# Reshaping a minibinder against a mycobacterial ANTAR protein

The target is an ANTAR domain-containing protein from Mycobacteriaceae, and the sequence here may cover just one domain of it.

Target sequence: MGALKNCSADRDETIAISPNEIANDKAVDAAIADFTRHRSQIEQAKGVLMAVYGISAEHAFDIMVWRSQETNTKLRKLVGQIIEDFTSQLNIPAGVRARADHLLLTAHERVSS

Starting binder, 77 residues: MSARDLVQILEQVSDRRLAVLRDDKRAQGRKSGTDKYLANEQIDVLEAAAEMVKGAGPELLRRVERLIQRFEDYLAQ

Predicted structure:
């Protein structure tokens, strides 16, 4: 009595993945990738402002919201422009860069146990 | 795309976005301003969707409202 259970007719009534289901899955994936990218850009812009102005992460975020509202510019667009401008057009004096180099190269010495 | 398909997409997107926000809160020990902003942005999307599906029946509307409540709960804790 080793016969396999044969329910293929009932299981064959299961609808294969439709083109609509594939399109919906791709839409979900795209929406999540966009969400993740937008969140990452906000955090990158925060980090830039924190380093340049010596302010907290929450203060940096509040400044970006303020500029977004004051200029009627979507935050998504503004944070991308901030990253571009600060990384390509902000010329850091050599003395500041040397201090930044030292801080970076010795950071492991300040990591607690 | 049907109202039912839209709600199904919104449920899947909302579940994954909320998971990201909860993971970040757990890693940081609190909700960041970035994550609060993103949660509110999703609520705005869901409120617009609720208006769009209102005429399609109470089941679909209730599902969208349940998603809104999940993000409001996240913001409140």
């Amino acid at each position: 009595m080793g016969a396999l259970k044969n329910c293929s007719a009932d299981r064959d009534e299961t609808i294969a993945i439709s083109p609509n289901e594939i399109a919906n899955d791709k839409a979900v994936d795209a929406a999540i990738a966009d969400f993740t990218r937008h969140r990452s850009q906000i955090e990158q812009a925060k980090g830039v402002l924190m380093a340049v102005y010596g302010i907290s992460a929450e203060h940096a975020f509040d400044i970006m919201v303020w500029r977004s509202q004051e200029t009627n510019t979507k935050l998504r667009k503004l944070v991308g422009q901030i990253i571009e401008d600060f990384t390509s057009q902000l010329n850091i004096p050599a003395g500041v860069r040397a201090r930044a180099d030292h801080l970076l190269l010795t950071a492991h010495e300040r990591v607690s146990s | 795309m049907s109202a039912r398909d839209l709600v199904q997409i919104l449920e899947q997107v909302s579940d994954r976005r909320l998971a990201v926000l909860r993971d970040d809160k757990r890693a940081q020990g609190r909700k960041s301003g970035t994550d609060k902003y993103l949660a509110n942005e999703q609520i705005d999307v869901l409120e617009a969707a609720a208006e769009m599906v209102k005429g399609a029946g109470p089941e679909l509307l209730r599902r969208v409202e349940r998603l809104i409540q999940r993000f409001e709960d996240y913001l409140a804790q």

The site is helical. A hydrophobic strip runs along the target's Val28, Ala31, Ile32 and Phe35 toward Ile42, Phe61 and Leu75, with charged residues such as Arg39, Glu43 and Lys46 alongside. The binder meets it with helices 1 and 2.

All structures and binding effects here are computed by a model, not measured. Each step mutates the best binder so far, called the reference, and is compared with it.

## Step 1: Val13Ala + Val20Gln

With Val13Ala + Val20Gln, predicted affinity falls sharply. In helix 1, Val13 rests against the target's Val28 and Ala31, and Val20 against its Phe35 and Arg39. The variant cannot be placed reliably, perhaps because shrinking one valine and making the other polar removes too much hydrophobic contact.

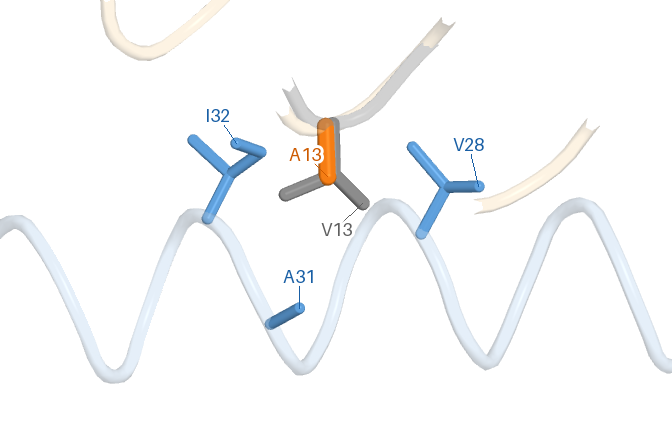
Val13Ala laid onto the reference pose near Val28, Ala31 and Ile32, with the old side chain gray, the new one orange and target residues blue. In every panel, a dashed line is a polar contact in that particular model; the description keeps to bonds found in a majority of the models.

## Step 2: Ile9Leu + Val20Glu

The model's guess is that Ile9Leu + Val20Glu weakens binding. Leu9 keeps the target's Val28 but trades Asn24 for Ala27, while Glu20 keeps Phe35 and loses Arg39. A carboxylate probably suits that aromatic neighbor poorly, and a new salt bridge from binder Glu41 to target Arg76 does not rescue the variant.

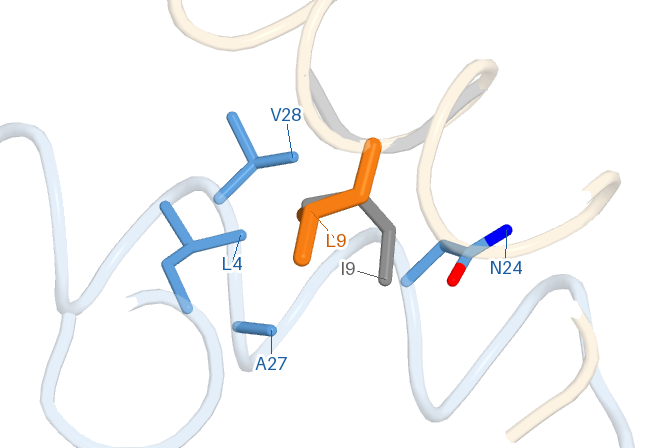
Ile9Leu near target Asn24, Ala27 and Val28, with the old binder laid onto the new pose.

## Step 3: Gln8Asn + Gln12Arg

The predicted interaction benefits from Gln8Asn + Gln12Arg. Position 8 has no lasting target contact in either form. Arg12 keeps glutamine's contact with the target's Val28 and adds a salt bridge to its Asp25, the likeliest source of the gain. This variant becomes the reference.

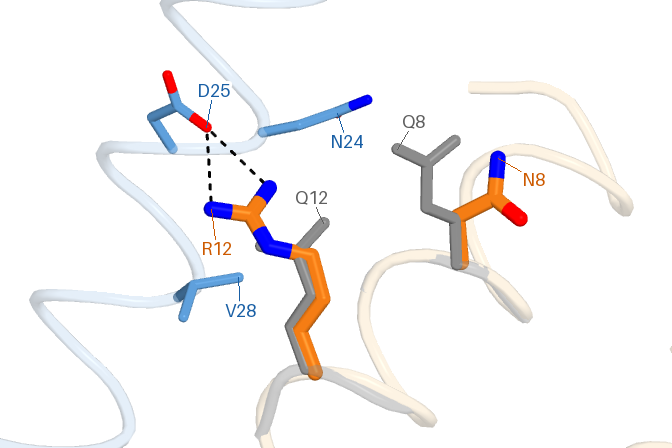
Gln12Arg and Gln8Asn, with target Asn24, Asp25 and Val28.

## Step 4: Ile9Trp + Thr34Phe

Ile9Trp + Thr34Phe brings a steep drop in computed affinity. Ile9 lies against the target's Asn24 and Val28, while Thr34, in helix 2, touches Ile42 and hydrogen-bonds to Glu43 and Lys46. No dependable pose emerges. Either ring may be too bulky, and phenylalanine cannot make threonine's hydrogen bonds.

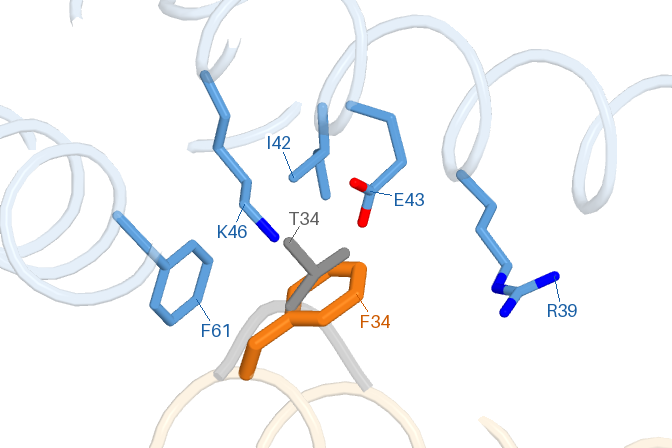
Thr34Phe among target Ile42, Glu43, Lys46 and Phe61.

## Step 5: Val20Gly + Tyr37Lys

I expect from the model that Val20Gly + Tyr37Lys greatly weakens binding. Val20 covers the target's Phe35, and Tyr37, in helix 2, nestles among its His38, Ile42, Phe61 and Leu75. The variant's placement is uncertain. Glycine removes a side chain and can destabilize a helix, while lysine brings charge to a largely hydrophobic patch.

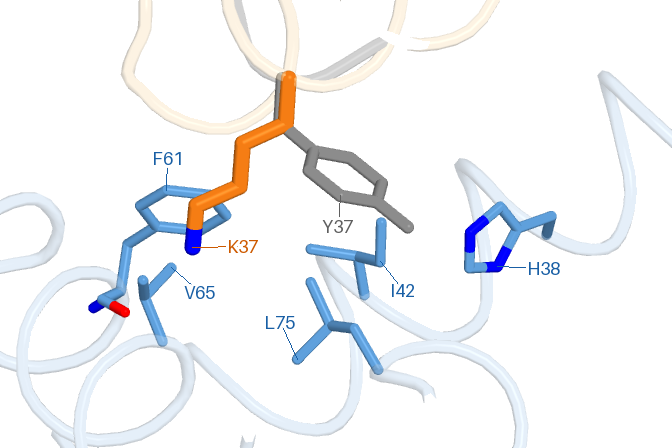
Tyr37Lys laid onto the reference pose near target His38, Ile42, Phe61 and Leu75.

## Step 6: Arg17Ile + Leu38Phe

The modelled interaction benefits greatly from Arg17Ile + Leu38Phe. Ile17 gives up arginine's hydrogen bond to the backbone of target Ala31 but stays against Phe35. Binder Leu38 touches the target's Phe35 and Arg39, and the larger Phe38 also reaches His38 and Ile42. Elsewhere, binder Asp5 gains a hydrogen bond to target Asn24.

Fuller hydrophobic coverage around Phe35 is a plausible cause, though neither mutation is tested alone. Both carry forward into the new reference.

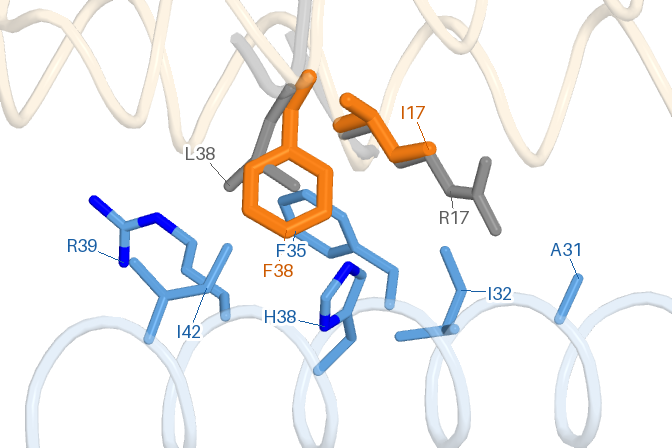
Leu38Phe and Arg17Ile, with target Ala31, Phe35, His38, Arg39 and Ile42.

## Step 7: Arg12Lys + Tyr37Ile

Under Arg12Lys + Tyr37Ile, predicted affinity plunges. Lys12 preserves the contacts with the target's Asp25 and Val28, so suspicion falls on position 37. Tyrosine touches four target residues there and now hydrogen-bonds to one of them, His38, whereas isoleucine reaches only Phe61. Hydrophobicity alone seems insufficient.

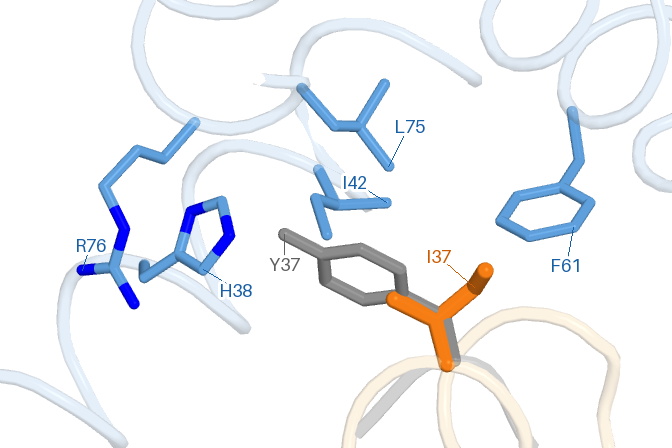
Tyr37Ile near target His38, Ile42, Phe61 and Leu75.

## Step 8: Thr34Ile + Phe38Tyr

The forecast is that Thr34Ile + Phe38Tyr weakens binding considerably. Ile34 still touches the target's Ile42 and Phe61 but cannot hydrogen-bond to Glu43 or Lys46. Tyr38 keeps phenylalanine's contacts and adds hydrogen bonds to target His38 and the Arg39 backbone, yet neighboring Tyr37 loses its own bond to His38 and its contact with Ile42. Either mutation could be responsible.

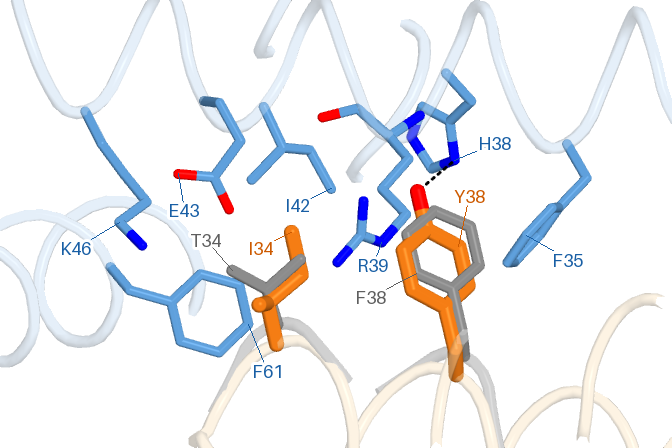
Phe38Tyr and Thr34Ile, with target His38, Arg39, Ile42, Glu43 and Lys46.

## Step 9: Asp5Ala + Tyr37Ser

The computed interaction suffers badly with Asp5Ala + Tyr37Ser. Ala5, early in helix 1, loses the hydrogen bond to the target's Asn24 and only grazes it. Ser37 scarcely reaches Phe61 and Leu75, probably leaving much of tyrosine's space unfilled.

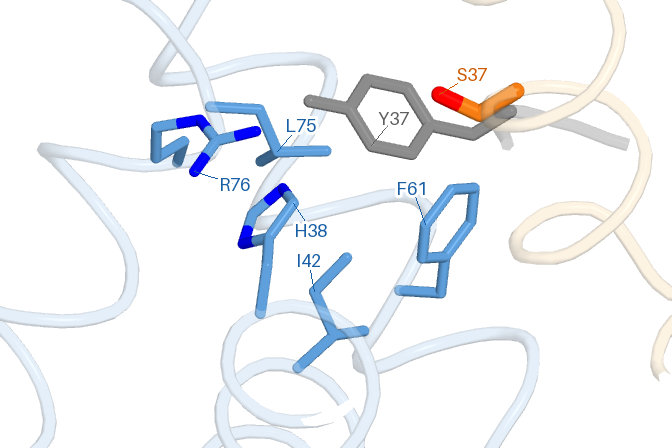
Tyr37Ser near target His38, Ile42, Phe61 and Leu75.

## Step 10: Val20Met + Asp24Tyr

With Val20Met + Asp24Tyr, modelled affinity falls steeply. In the reference, Val20 touches the target's Phe35 and Arg39, and binder Asp24, a helical turn away, forms a salt bridge with that arginine. The variant has no trustworthy pose. Tyrosine removes the charge, and the two larger side chains may crowd the site.

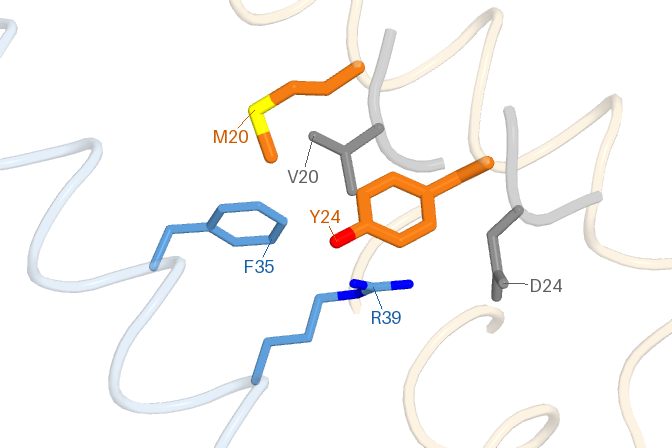
Val20Met and Asp24Tyr laid onto the reference pose beside target Phe35 and Arg39.

## Step 11: Ile17Phe + Asp24Val

My reading of the prediction is that Ile17Phe + Asp24Val severely weakens binding. The contact with target Phe35 and the salt bridge to Arg39 both vanish, and neither new residue finds a stable partner. The binder shifts, also pulling its Asp5 and Ile9 away from the target's Asn24 and Val28.

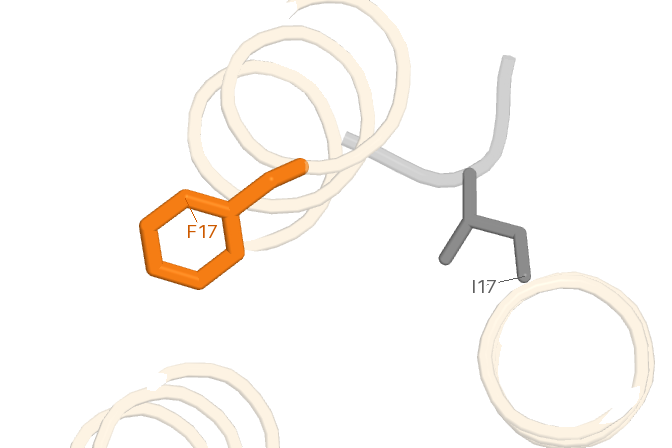
Ile17Phe with the old binder laid onto the new pose, and no target residue close enough to draw.

## Step 12: Asp23Ala + Gln42Ala

The predicted interaction benefits from Asp23Ala + Gln42Ala. These binder positions, in helices 1 and 2, make no consistent target contact before or after, so contacts do not explain the gain. Alanine's preference for helices may help. The variant becomes the reference.

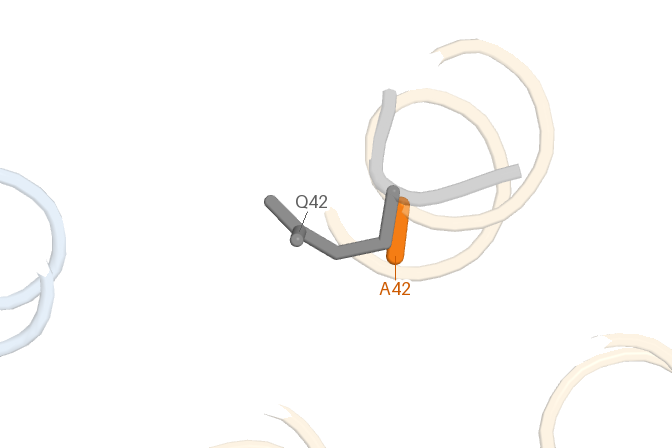
Binder mutation Gln42Ala, with no target residue close enough to draw.

## Step 13: Tyr37Gln + Phe38Met

Tyr37Gln + Phe38Met lowers computed affinity. Gln37 keeps the target's Phe61 and Leu75 but loses His38 and Ile42, and Met38 also loses Ile42. Binder Glu41 picks up a hydrogen bond to His38, but the flexible replacements appear to cover this surface less well than the rings do.

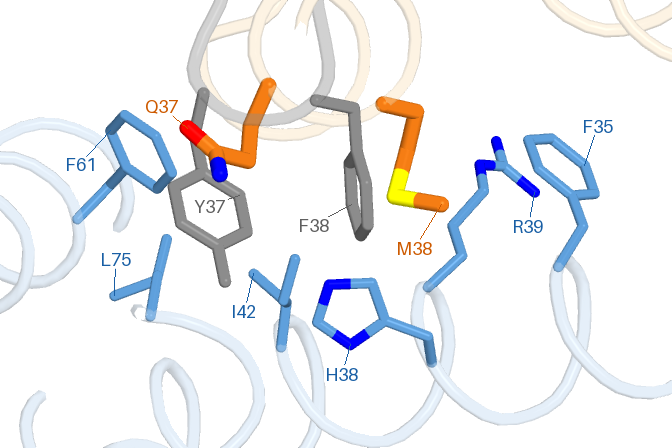
Phe38Met and Tyr37Gln, with target Phe35, His38, Ile42, Phe61 and Leu75.

## Step 14: Asp5Arg + Asp24Ser

The model suggests that Asp5Arg + Asp24Ser leaves binding about unchanged. Arg5 hydrogen-bonds to the target's Asn24 despite the reversed charge, and Ser24 replaces the salt bridge to Arg39 with a hydrogen bond. Keeping a polar link may matter more than charge at these positions. The reference stays.

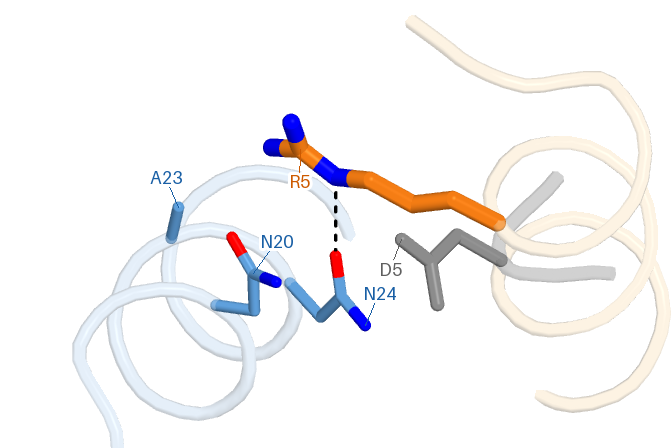
Asp5Arg near target Asn20, Ala23 and Asn24.

## Step 15: Asp5Glu + Ile17Leu

The modelled interaction suffers heavily from Asp5Glu + Ile17Leu. Glu5 loses the hydrogen bond to the target's Asn24, only brushing it and Asn20. Leu17 still touches Phe35, though nearby Val20 loses target Arg39. These modest changes do not fully explain so large a drop.

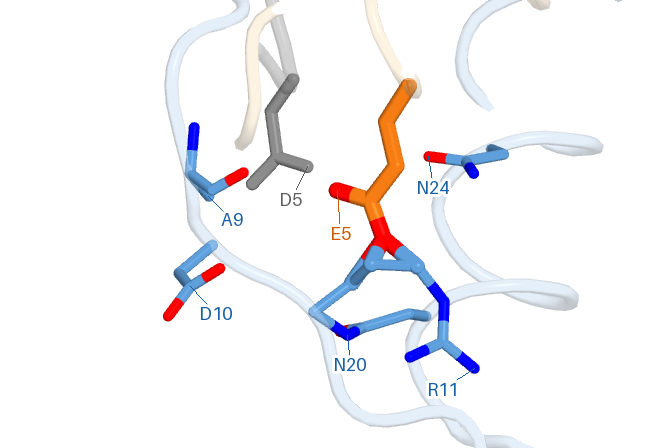
Asp5Glu near target Asn20 and Asn24.

## Step 16: Thr34Glu + Leu60Ala

With Thr34Glu + Leu60Ala, predicted affinity holds roughly steady. Glu34 keeps the target's Ile42 and Phe61 and swaps threonine's hydrogen bonds for a salt bridge to Lys46, but sits near the like-charged Glu43. Attraction and repulsion may cancel. Position 60, in helix 3, has no persistent target contact either way. The reference stays.

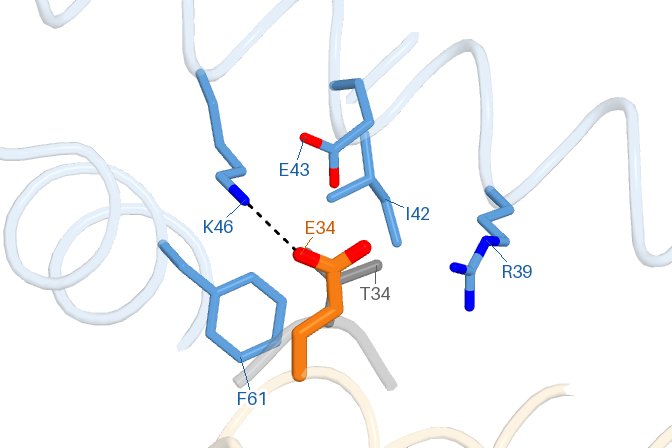
Thr34Glu among target Ile42, Glu43, Lys46 and Phe61.

## The resulting design

The best design comes from step 12 and carries Gln8Asn + Gln12Arg + Arg17Ile + Asp23Ala + Leu38Phe + Gln42Ala. It is predicted to bind far better than the start, with a confidently modelled interface.

Final sequence: MSARDLVNILERVSDRILAVLRADKRAQGRKSGTDKYFANEAIDVLEAAAEMVKGAGPELLRRVERLIQRFEDYLAQ

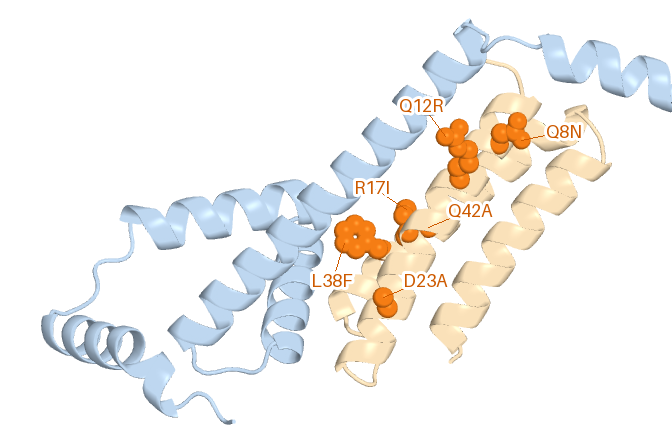
The final complex, with the target pale blue, the binder pale orange and side chains that differ from the start as orange spheres.

## What this target wants

Because the mutations come in pairs, preferences at single positions are inferences. Along helix 1, the predictions favor compact, branched hydrophobic residues: Ile9, Val13, Ile17 and Val20, lying against the target's strip from Val28 to Phe35. In helix 2, they favor the aromatic pair Tyr37 and Phe38, which together cover the target's Phe35, His38, Ile42, Phe61 and Leu75.

Around that core, they favor polar partners: a hydrogen-bonding side chain at binder position 5 for target Asn24, a positive one at 12 for Asp25, aspartate or serine at 24 for Arg39, and threonine or glutamate at 34 for Lys46. Binder Asp35 and Arg30, never varied, form salt bridges with the target's Arg39 and Glu58.

The predictions argue against replacing Val20 or Tyr37, against large rings at 9 or 17, and against hydrophobic residues at 24 or 34. Even conservative swaps deserve caution, and extra hydrogen bonds are no guarantee of better predicted binding.